A proline in a loop of S-protein homolog 4, from Arabidopsis thaliana, marked the spot where two helices of a 63-residue minibinder met this target. None of the binders described here was made or assayed, so every structure and every effect on binding is a prediction.

Target sequence: QVKPGSDLKWSTLKSVVTITNRLGDGSTLKLHCKSADDDLGLKILAPNGSWSFKFRPSIVPGVTLFFCHFTWPGQSKWFNIYDDDRDGVRMGIPCIYCIWDIGKYGPCRFSEIDDAFNICYDWNGNRRS

Starting binder: ETEEEQEKKERRLPLILNLVKVAIEKGGITAEELRDVLTKIEQGDITKELVRMVFRIYRRAMQ

Here is the predicted structure of the unmutated complex.
Amino acid sequence: QVKPGSDLKWSTLKSVVTITNRLGDGSTLKLHCKSADDDLGLKILAPNGSWSFKFRPSIVPGVTLFFCHFTWPGQSKWFNIYDDDRDGVRMGIPCIYCIWDIGKYGPCRFSEIDDAFNICYDWNGNRRS
Amino acid sequence: ETEEEQEKKERRLPLILNLVKVAIEKGGITAEELRDVLTKIEQGDITKELVRMVFRIYRRAMQ
């Protein structure tokens, strides 16, 4: 399903974020993602379950941001699941299909160079070594 | 060709095309490099090695 990603509708580039529950302990992962203009609603993911959304990043670099609240038993975490400064084609480590595994210690994004989920962050948004 | 291999190509191609587009906009890709990338795409040779090559060109162009 295609969803708008920002108020700036002139961009022709489409990106896809995919989020998979990789908590690894059998817990259901709840997530709620938003941008400045969109509320994507609550999603509930069974173990290894996935959810995706499509959007067009703004042609103005650094503008598009989607942030998500992740909850599972005893835990409440926030993460910018798409940040044009980190994930955009003009900044950082770009992705068009931005594929995330959500683990207990933080999200990991898939690397098309390495065919592995090795672009990992802690829950403070810092790159894990 | 397997379903897994086709899925990889489908993810890689938009990435390759958008990084090449940026490299062109920055004037950081040679005609030879562009021809090589396009030939590999035409041949269906959309490998992680091609992704790596395109990232190298892209990063050079962004300097």

That proline, target Pro94, lay against binder Leu15 and Leu19 from helix 1 and Phe55 and Tyr58 from helix 3. Target Val89, Ile96, Tyr97 and Ile113 extended the nonpolar surface. Helix 1 also formed salt bridges, pairing binder Arg11 with target Glu112, Arg12 with Asp115, and Glu25 with Arg90. Each step applied one or more binder swaps to the best design so far.

Step 1 combined R11K+L15M+N18V in helix 1. Arg11 had rested on target Tyr97 and paired with Glu112, Leu15 had covered Pro94, Ile96 and Glu112, and Asn18 had touched Ile96. The variant was far inferior by the score and was dropped. It could not be placed reliably on the target, so its contacts were uncertain and no single swap could be blamed.

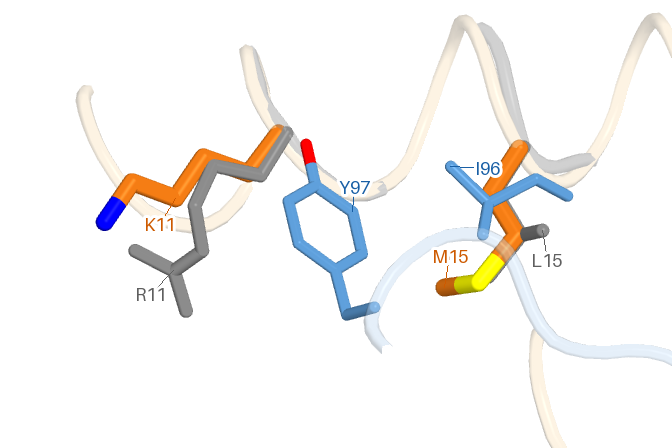
L15M and R11K near target Ile96 and Tyr97, with the old binder laid onto the new pose, old side chains in gray, new ones in orange and target residues in blue. In every panel, a dashed line is a polar contact in that particular model; the text goes by what most predictions agree on, which may be fewer bonds.

Step 2 tried R11L+R12K+V51L, replacing the arginines paired with target Glu112 and Asp115 and the helix 3 valine that leaned on Glu112. This binder was predicted to bind far more weakly, and the starting design stayed. No dependable binding arrangement emerged. Removing positive charge beside an acidic loop may have contributed, but the swaps were not separated.

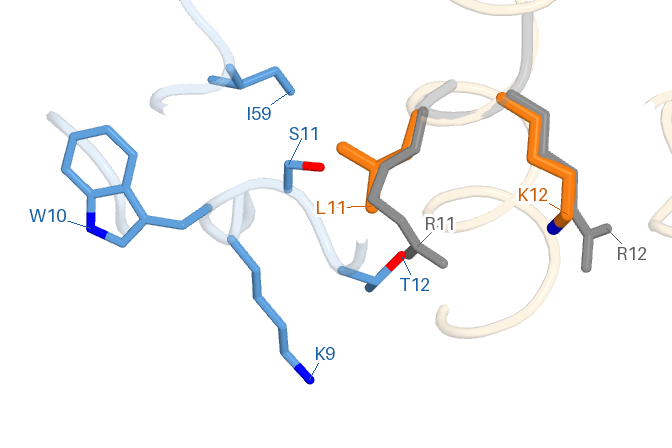
R11L and R12K, with the old binder overlaid on the new pose, near target Lys9, Trp10, Ser11, Thr12 and Ile59.

Step 3, M62W, put a tryptophan near the end of helix 3, where methionine had lain against target Arg90. By the score it was far inferior, and it was discarded. The binder's position became uncertain, which suggested that a broad, rigid ring could not fit where the flexible methionine had.

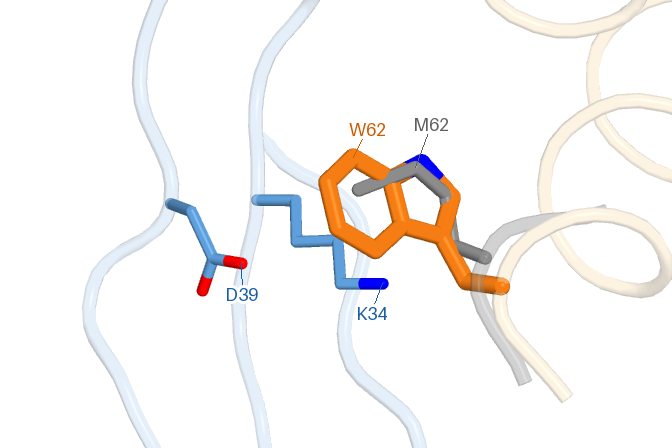
M62W near target Lys34 and Asp39, with the old binder superimposed on the new pose.

Step 4 made K21M at a helix 1 position that had no persistent contact with the target. The result was slightly superior by the score and became the best design so far. Met21 found no steady partner in this model either, and binder Leu15 lost its contact with target Pro94. The contacts did not explain the small gain.

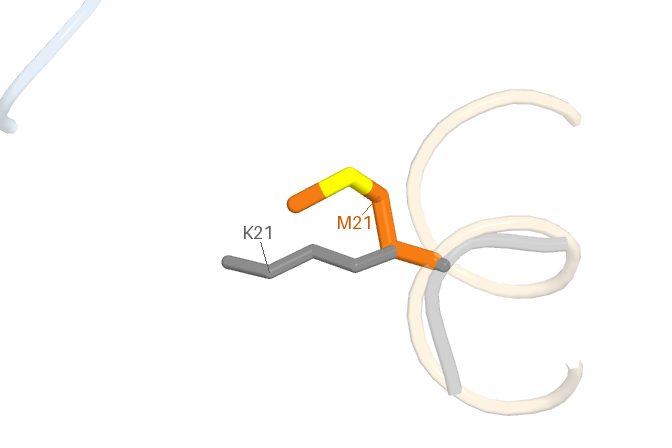
K21M, with no target residue close enough to be drawn.

In step 5, N18F replaced a helix 1 asparagine that now touched target Val89 and Ile96. The variant was predicted to bind much more weakly and was not kept. Phe18 reached target Trp10 and Leu13 as well as both earlier partners. Nearby, binder Leu15 traded target Ile96 for Pro94, Val22 left target Val89, and Tyr58 gained a hydrogen bond to the backbone of target Met91. The stiff ring probably won its contacts by disturbing the fit of its neighbors.

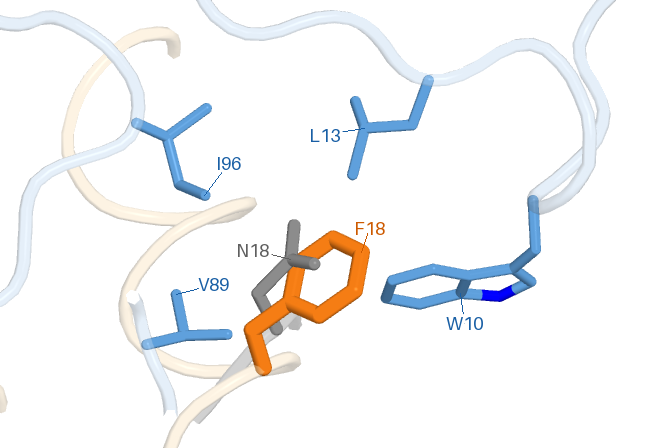
N18F among target Trp10, Leu13, Val89 and Ile96.

Step 6 was K48R in helix 3, where lysine had touched target Ile113 and formed a salt bridge with Asp115. Predicted to bind more tightly, this design was carried forward. Arg48 preserved both interactions, settled against Asp115 and donated a hydrogen bond to the backbone of target Asp114. Its guanidinium group, with the same charge spread over more hydrogen-bond donors, likely suited this acidic loop better.

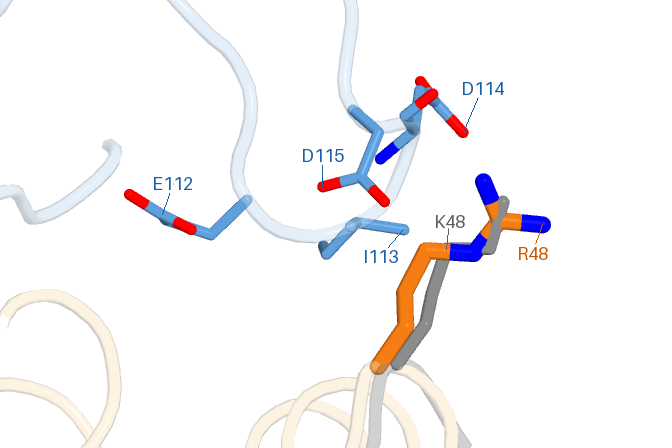
K48R beside target Glu112, Ile113, Asp114 and Asp115.

Step 7, M62D, placed an acid where the binder's methionine had rested on target Arg90. It was inferior by the score, so Met62 remained. Asp62 only grazed the arginine and formed no salt bridge, although binder Asn18 picked up target Val89. Aspartate was probably too short to use the opposite charge, while methionine could bend along the arginine's side chain.

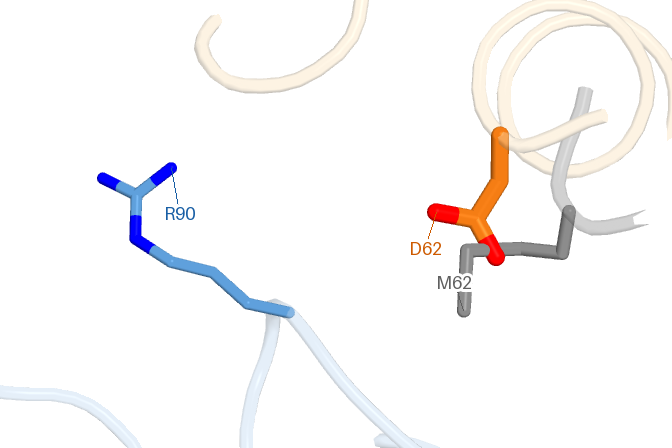
M62D next to target Arg90.

Step 8 introduced N18A+L19M+A31E. In helix 1, Asn18 had touched target Ile96 and Leu19 had touched Pro94, while Ala31 in helix 2 had no regular partner. The combination was predicted to bind more tightly and became the best design so far, retaining Met21 and Arg48. Ala18 sat against target Val89, Met19 stayed on Pro94, and Glu31 made no lasting contact.

Elsewhere, binder Arg48 gained packing against target Asp114 but lost its salt bridge to Asp115, and Val51 reached target Ile113. Binder Val22 and Phe55 let go of target Arg90 and Pro94, respectively. A small, helix-favoring alanine may have suited the nonpolar patch better than asparagine, but the credit belonged to the swaps as a group.

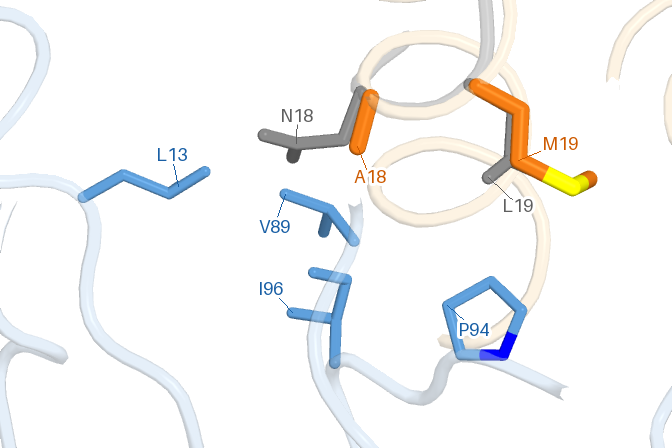
N18A and L19M with target Leu13, Val89, Pro94 and Ile96.

Step 9, V51A, shortened the helix 3 residue lying against target Glu112 and Ile113. Predicted binding was about the same, and Val51 was retained. Ala51 only brushed Ile113. Binder Lys8 gained a salt bridge with target Asp115 and Arg11 reached Ile99, while Met21 lost a contact it had by then acquired with target Trp10 and Arg52 lost its hydrogen bond to the Ile113 backbone. The gains and losses may have balanced.

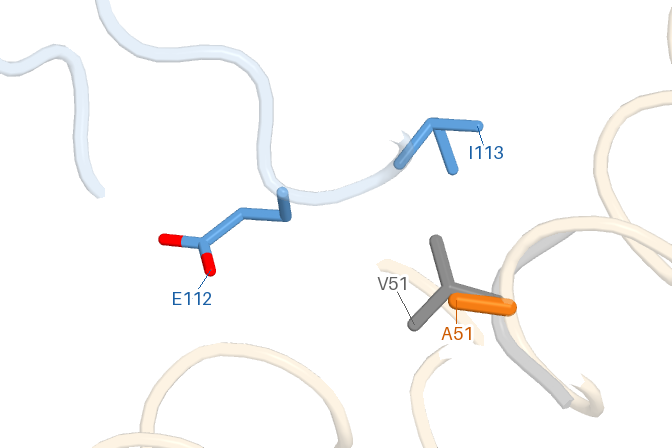
V51A beside target Glu112 and Ile113.

Step 10 used A18M to lengthen the helix 1 side chain that touched target Val89. The score was essentially unchanged, so alanine stayed. Met18 reached target Trp10, Leu13, Val89 and Ile96, just as phenylalanine had, and binder Arg52 lost its backbone hydrogen bond to the target. A flexible chain apparently fitted where a ring had not, though the extra contact brought no net benefit.

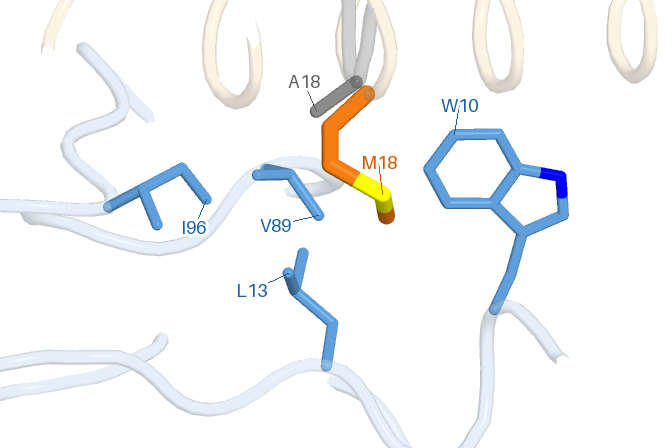
A18M among target Trp10, Leu13, Val89 and Ile96.

In step 11, E25S replaced the helix 1 glutamate that paired with target Arg90. The variant was roughly level by the score and was not adopted. Ser25 had no stable partner, and binder Lys26 came close to the like charge of Arg90. New packing of binder Met21 on target Leu8 and Val22 on Trp10 may have offset the missing salt bridge.

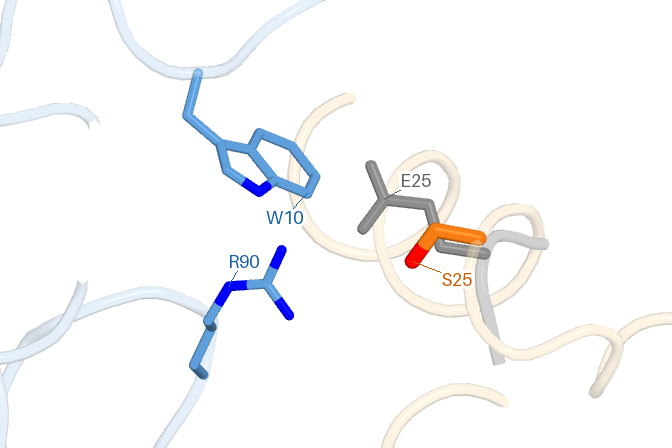
E25S with target Trp10 and Arg90.

Step 12 brought together R11W+E25Q+Y58L. Arg11 had engaged target Tyr97 and Glu112, and Glu25 had paired with Arg90. Tyr58 had lain on Val89 and Pro94 while hydrogen bonding to the backbone of target Val89 and Met91. The design was predicted to bind far more weakly and was set aside.

Trp11 lay against target Tyr97, Ile99 and Phe110, Gln25 made a hydrogen bond to Arg90, and Leu58 scarcely reached Val89. Binder Arg48 also came away from target Asp114 and Asp115. The new aromatic packing probably could not repay the lost salt bridges and tyrosine hydrogen bonds, although each swap's share was unknown.

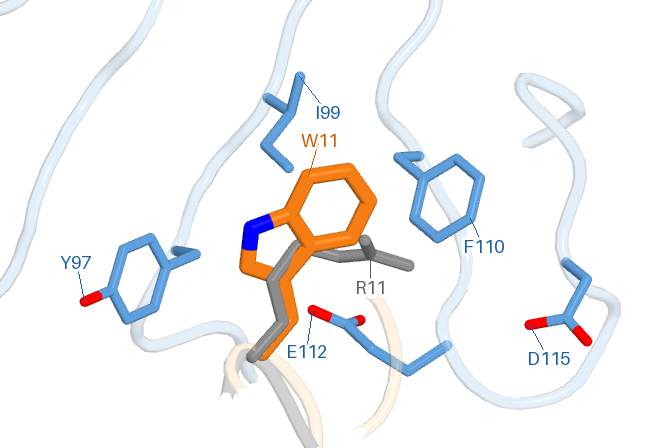
R11W with target Tyr97, Ile99, Phe110, Glu112 and Asp115.

Step 13, I41V, trimmed a helix 2 residue with no sustained target contact. It made little difference to predicted binding, and Ile41 was kept. Val41 likewise stayed out of the interface, which probably explained the indifference, despite small contact changes at binder Pro14, Arg48 and Arg52.

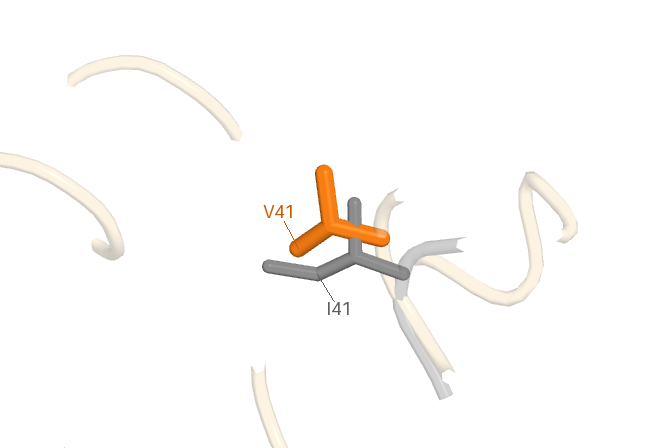
I41V, with no target residue near enough to appear.

Step 14 returned to the partner of target Arg90 with E25A. This variant was inferior by the score and was dropped. Ala25 made no steady contact, binder Val22 gained target Trp10, and Arg52 lost its hydrogen bond to the target's Ile113 backbone. Serine had given up the same salt bridge without a clear cost, so that loss was not a full explanation. The position may have preferred a polar side chain.

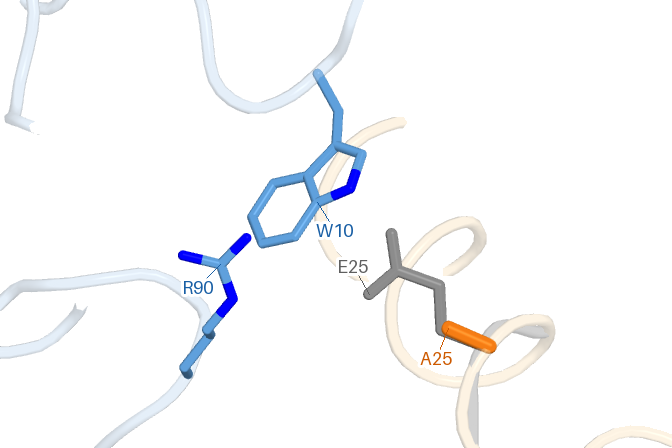
E25A with target Trp10 and Arg90.

Step 15 applied R11F+V51H+F55L. Arg11 had held target Tyr97 and Glu112, while in helix 3 Val51 had touched Glu112 and Ile113 and Phe55 had touched Ile113. The outcome was far inferior by the score, and none of the swaps was kept. The model offered no trustworthy placement. Altering both helices where they met the same target loop may have removed too much support.

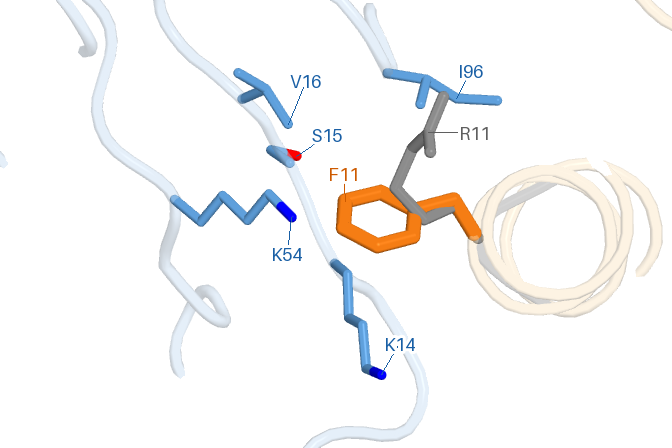
R11F, with the old binder overlaid on the new pose, near target Lys14, Ser15, Val16, Lys54 and Ile96.

Step 16, P14A, replaced the helix 1 proline resting on target Ile96. Predicted binding hardly moved, and proline stayed. Ala14 touched target Trp10, Ile96 and Tyr97, and binder Glu10 gained hydrogen bonds to Trp10 and Tyr97. However, binder Arg11, Leu15 and Ala18 lost packing on target Glu112, Ile96 and Val89, respectively. The helix seemed to have exchanged one set of contacts for another of similar worth.

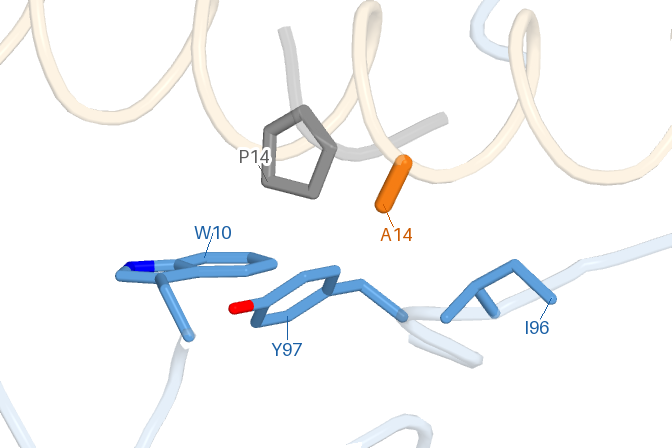
P14A beside target Trp10, Ile96 and Tyr97.

Step 17 made V51H alone, at the valine touching target Glu112 and Ile113. The binder was predicted to bind much more weakly and was rejected. His51 still touched both residues, but binder Leu15 lost target Glu112, Val22 lost Val89, and Arg48 lost Asp115. New contacts appeared too, including a salt bridge from binder Lys8 to Asp115. Since alanine had been tolerated, the larger, more polar ring probably shifted how the helices sat. This swap could also have accounted for much of the loss in step 15.

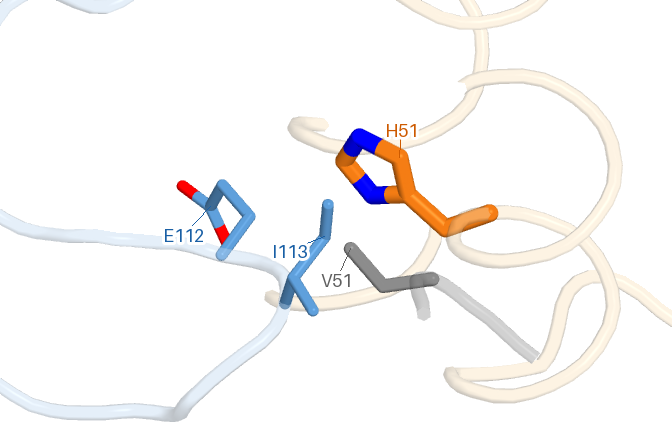
V51H beside target Glu112 and Ile113.

Step 18, E25Y, put an aromatic ring in place of the glutamate paired with target Arg90. By the score it was inferior, so Glu25 remained. Tyr25 found no consistent partner, and the other contacts were unchanged. As with alanine, a largely nonpolar side chain seemed a poorer substitute here than serine.

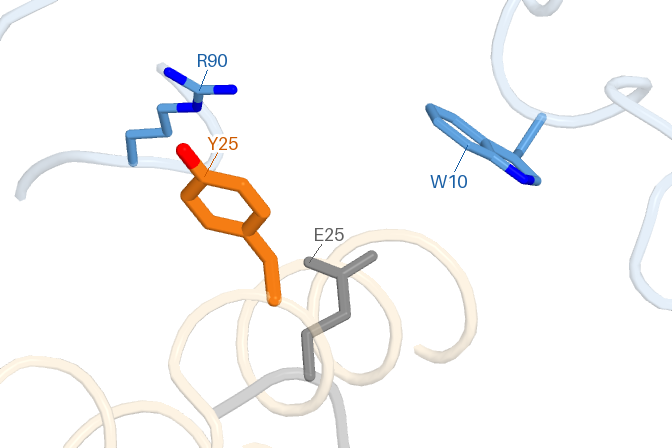
E25Y with target Trp10 and Arg90.

Step 19 combined P14A+R48P+F55L. Pro14 had touched target Ile96, Arg48 had spanned Ile113 through Asp115, and Phe55 had rested on Ile113. The variant was predicted to bind more weakly and was not carried forward. Ala14 touched target Ile96 and Tyr97, Pro48 kept only Ile113, and Leu55 just skimmed Pro94 and Ile113. Binder Val51 and Arg52 also lost interactions with the acidic loop. Because P14A alone had been neutral, the helix 3 swaps were the likelier cause.

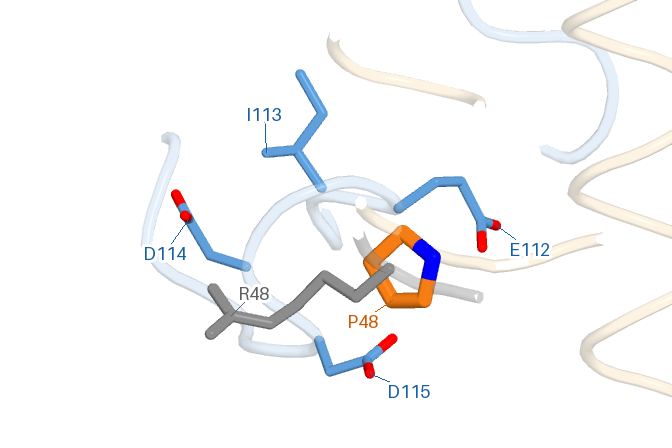
R48P beside target Glu112, Ile113, Asp114 and Asp115.

The best design overall came from step 8 and carried N18A+L19M+K21M+A31E+K48R. It was far superior to the start by the score, and its interface was modelled with confidence.

Final binder: ETEEEQEKKERRLPLILAMVMVAIEKGGITEEELRDVLTKIEQGDITRELVRMVFRIYRRAMQ

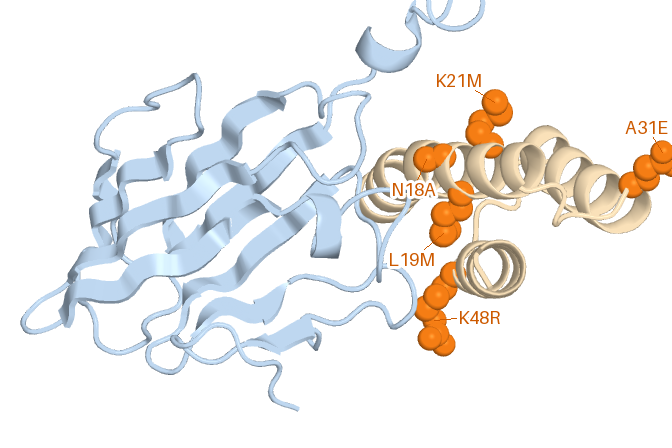
The whole final complex, with the target in pale blue, the binder in pale orange and the side chains that differ from the start as orange spheres.

The predictions favored a binder that covered the target's nonpolar loop residues with aliphatic side chains of modest size. Binder Pro14, Leu15, Ala18, Met19 and Val22 did this over target Val89, Pro94 and Ile96, with Met21 against Trp10. Position 14 also accepted alanine and position 18 methionine. From helix 3, Tyr58 supplied packing and hydrogen bonds to the target backbone, and Phe55 covered target Ile113, although neither was changed on its own.

Along the target's loop from Glu112 to Asp115, the predictions favored arginines around a small residue, valine or alanine, at binder position 51. The evidence was clearest for Arg48. Arg11 and Arg12 were replaced only in combinations, all far inferior, and Arg52 was never varied. Beside target Arg90, the preferred residues were a flexible methionine at binder position 62 and glutamate, or about equally serine, at position 25.

The swaps to avoid, by these predictions, were phenylalanine at binder position 18, histidine at 51, tryptophan or aspartate at 62, and alanine or tyrosine at 25. The largest predicted losses from single swaps all came from putting a rigid ring where a smaller or more flexible side chain already lay against the target.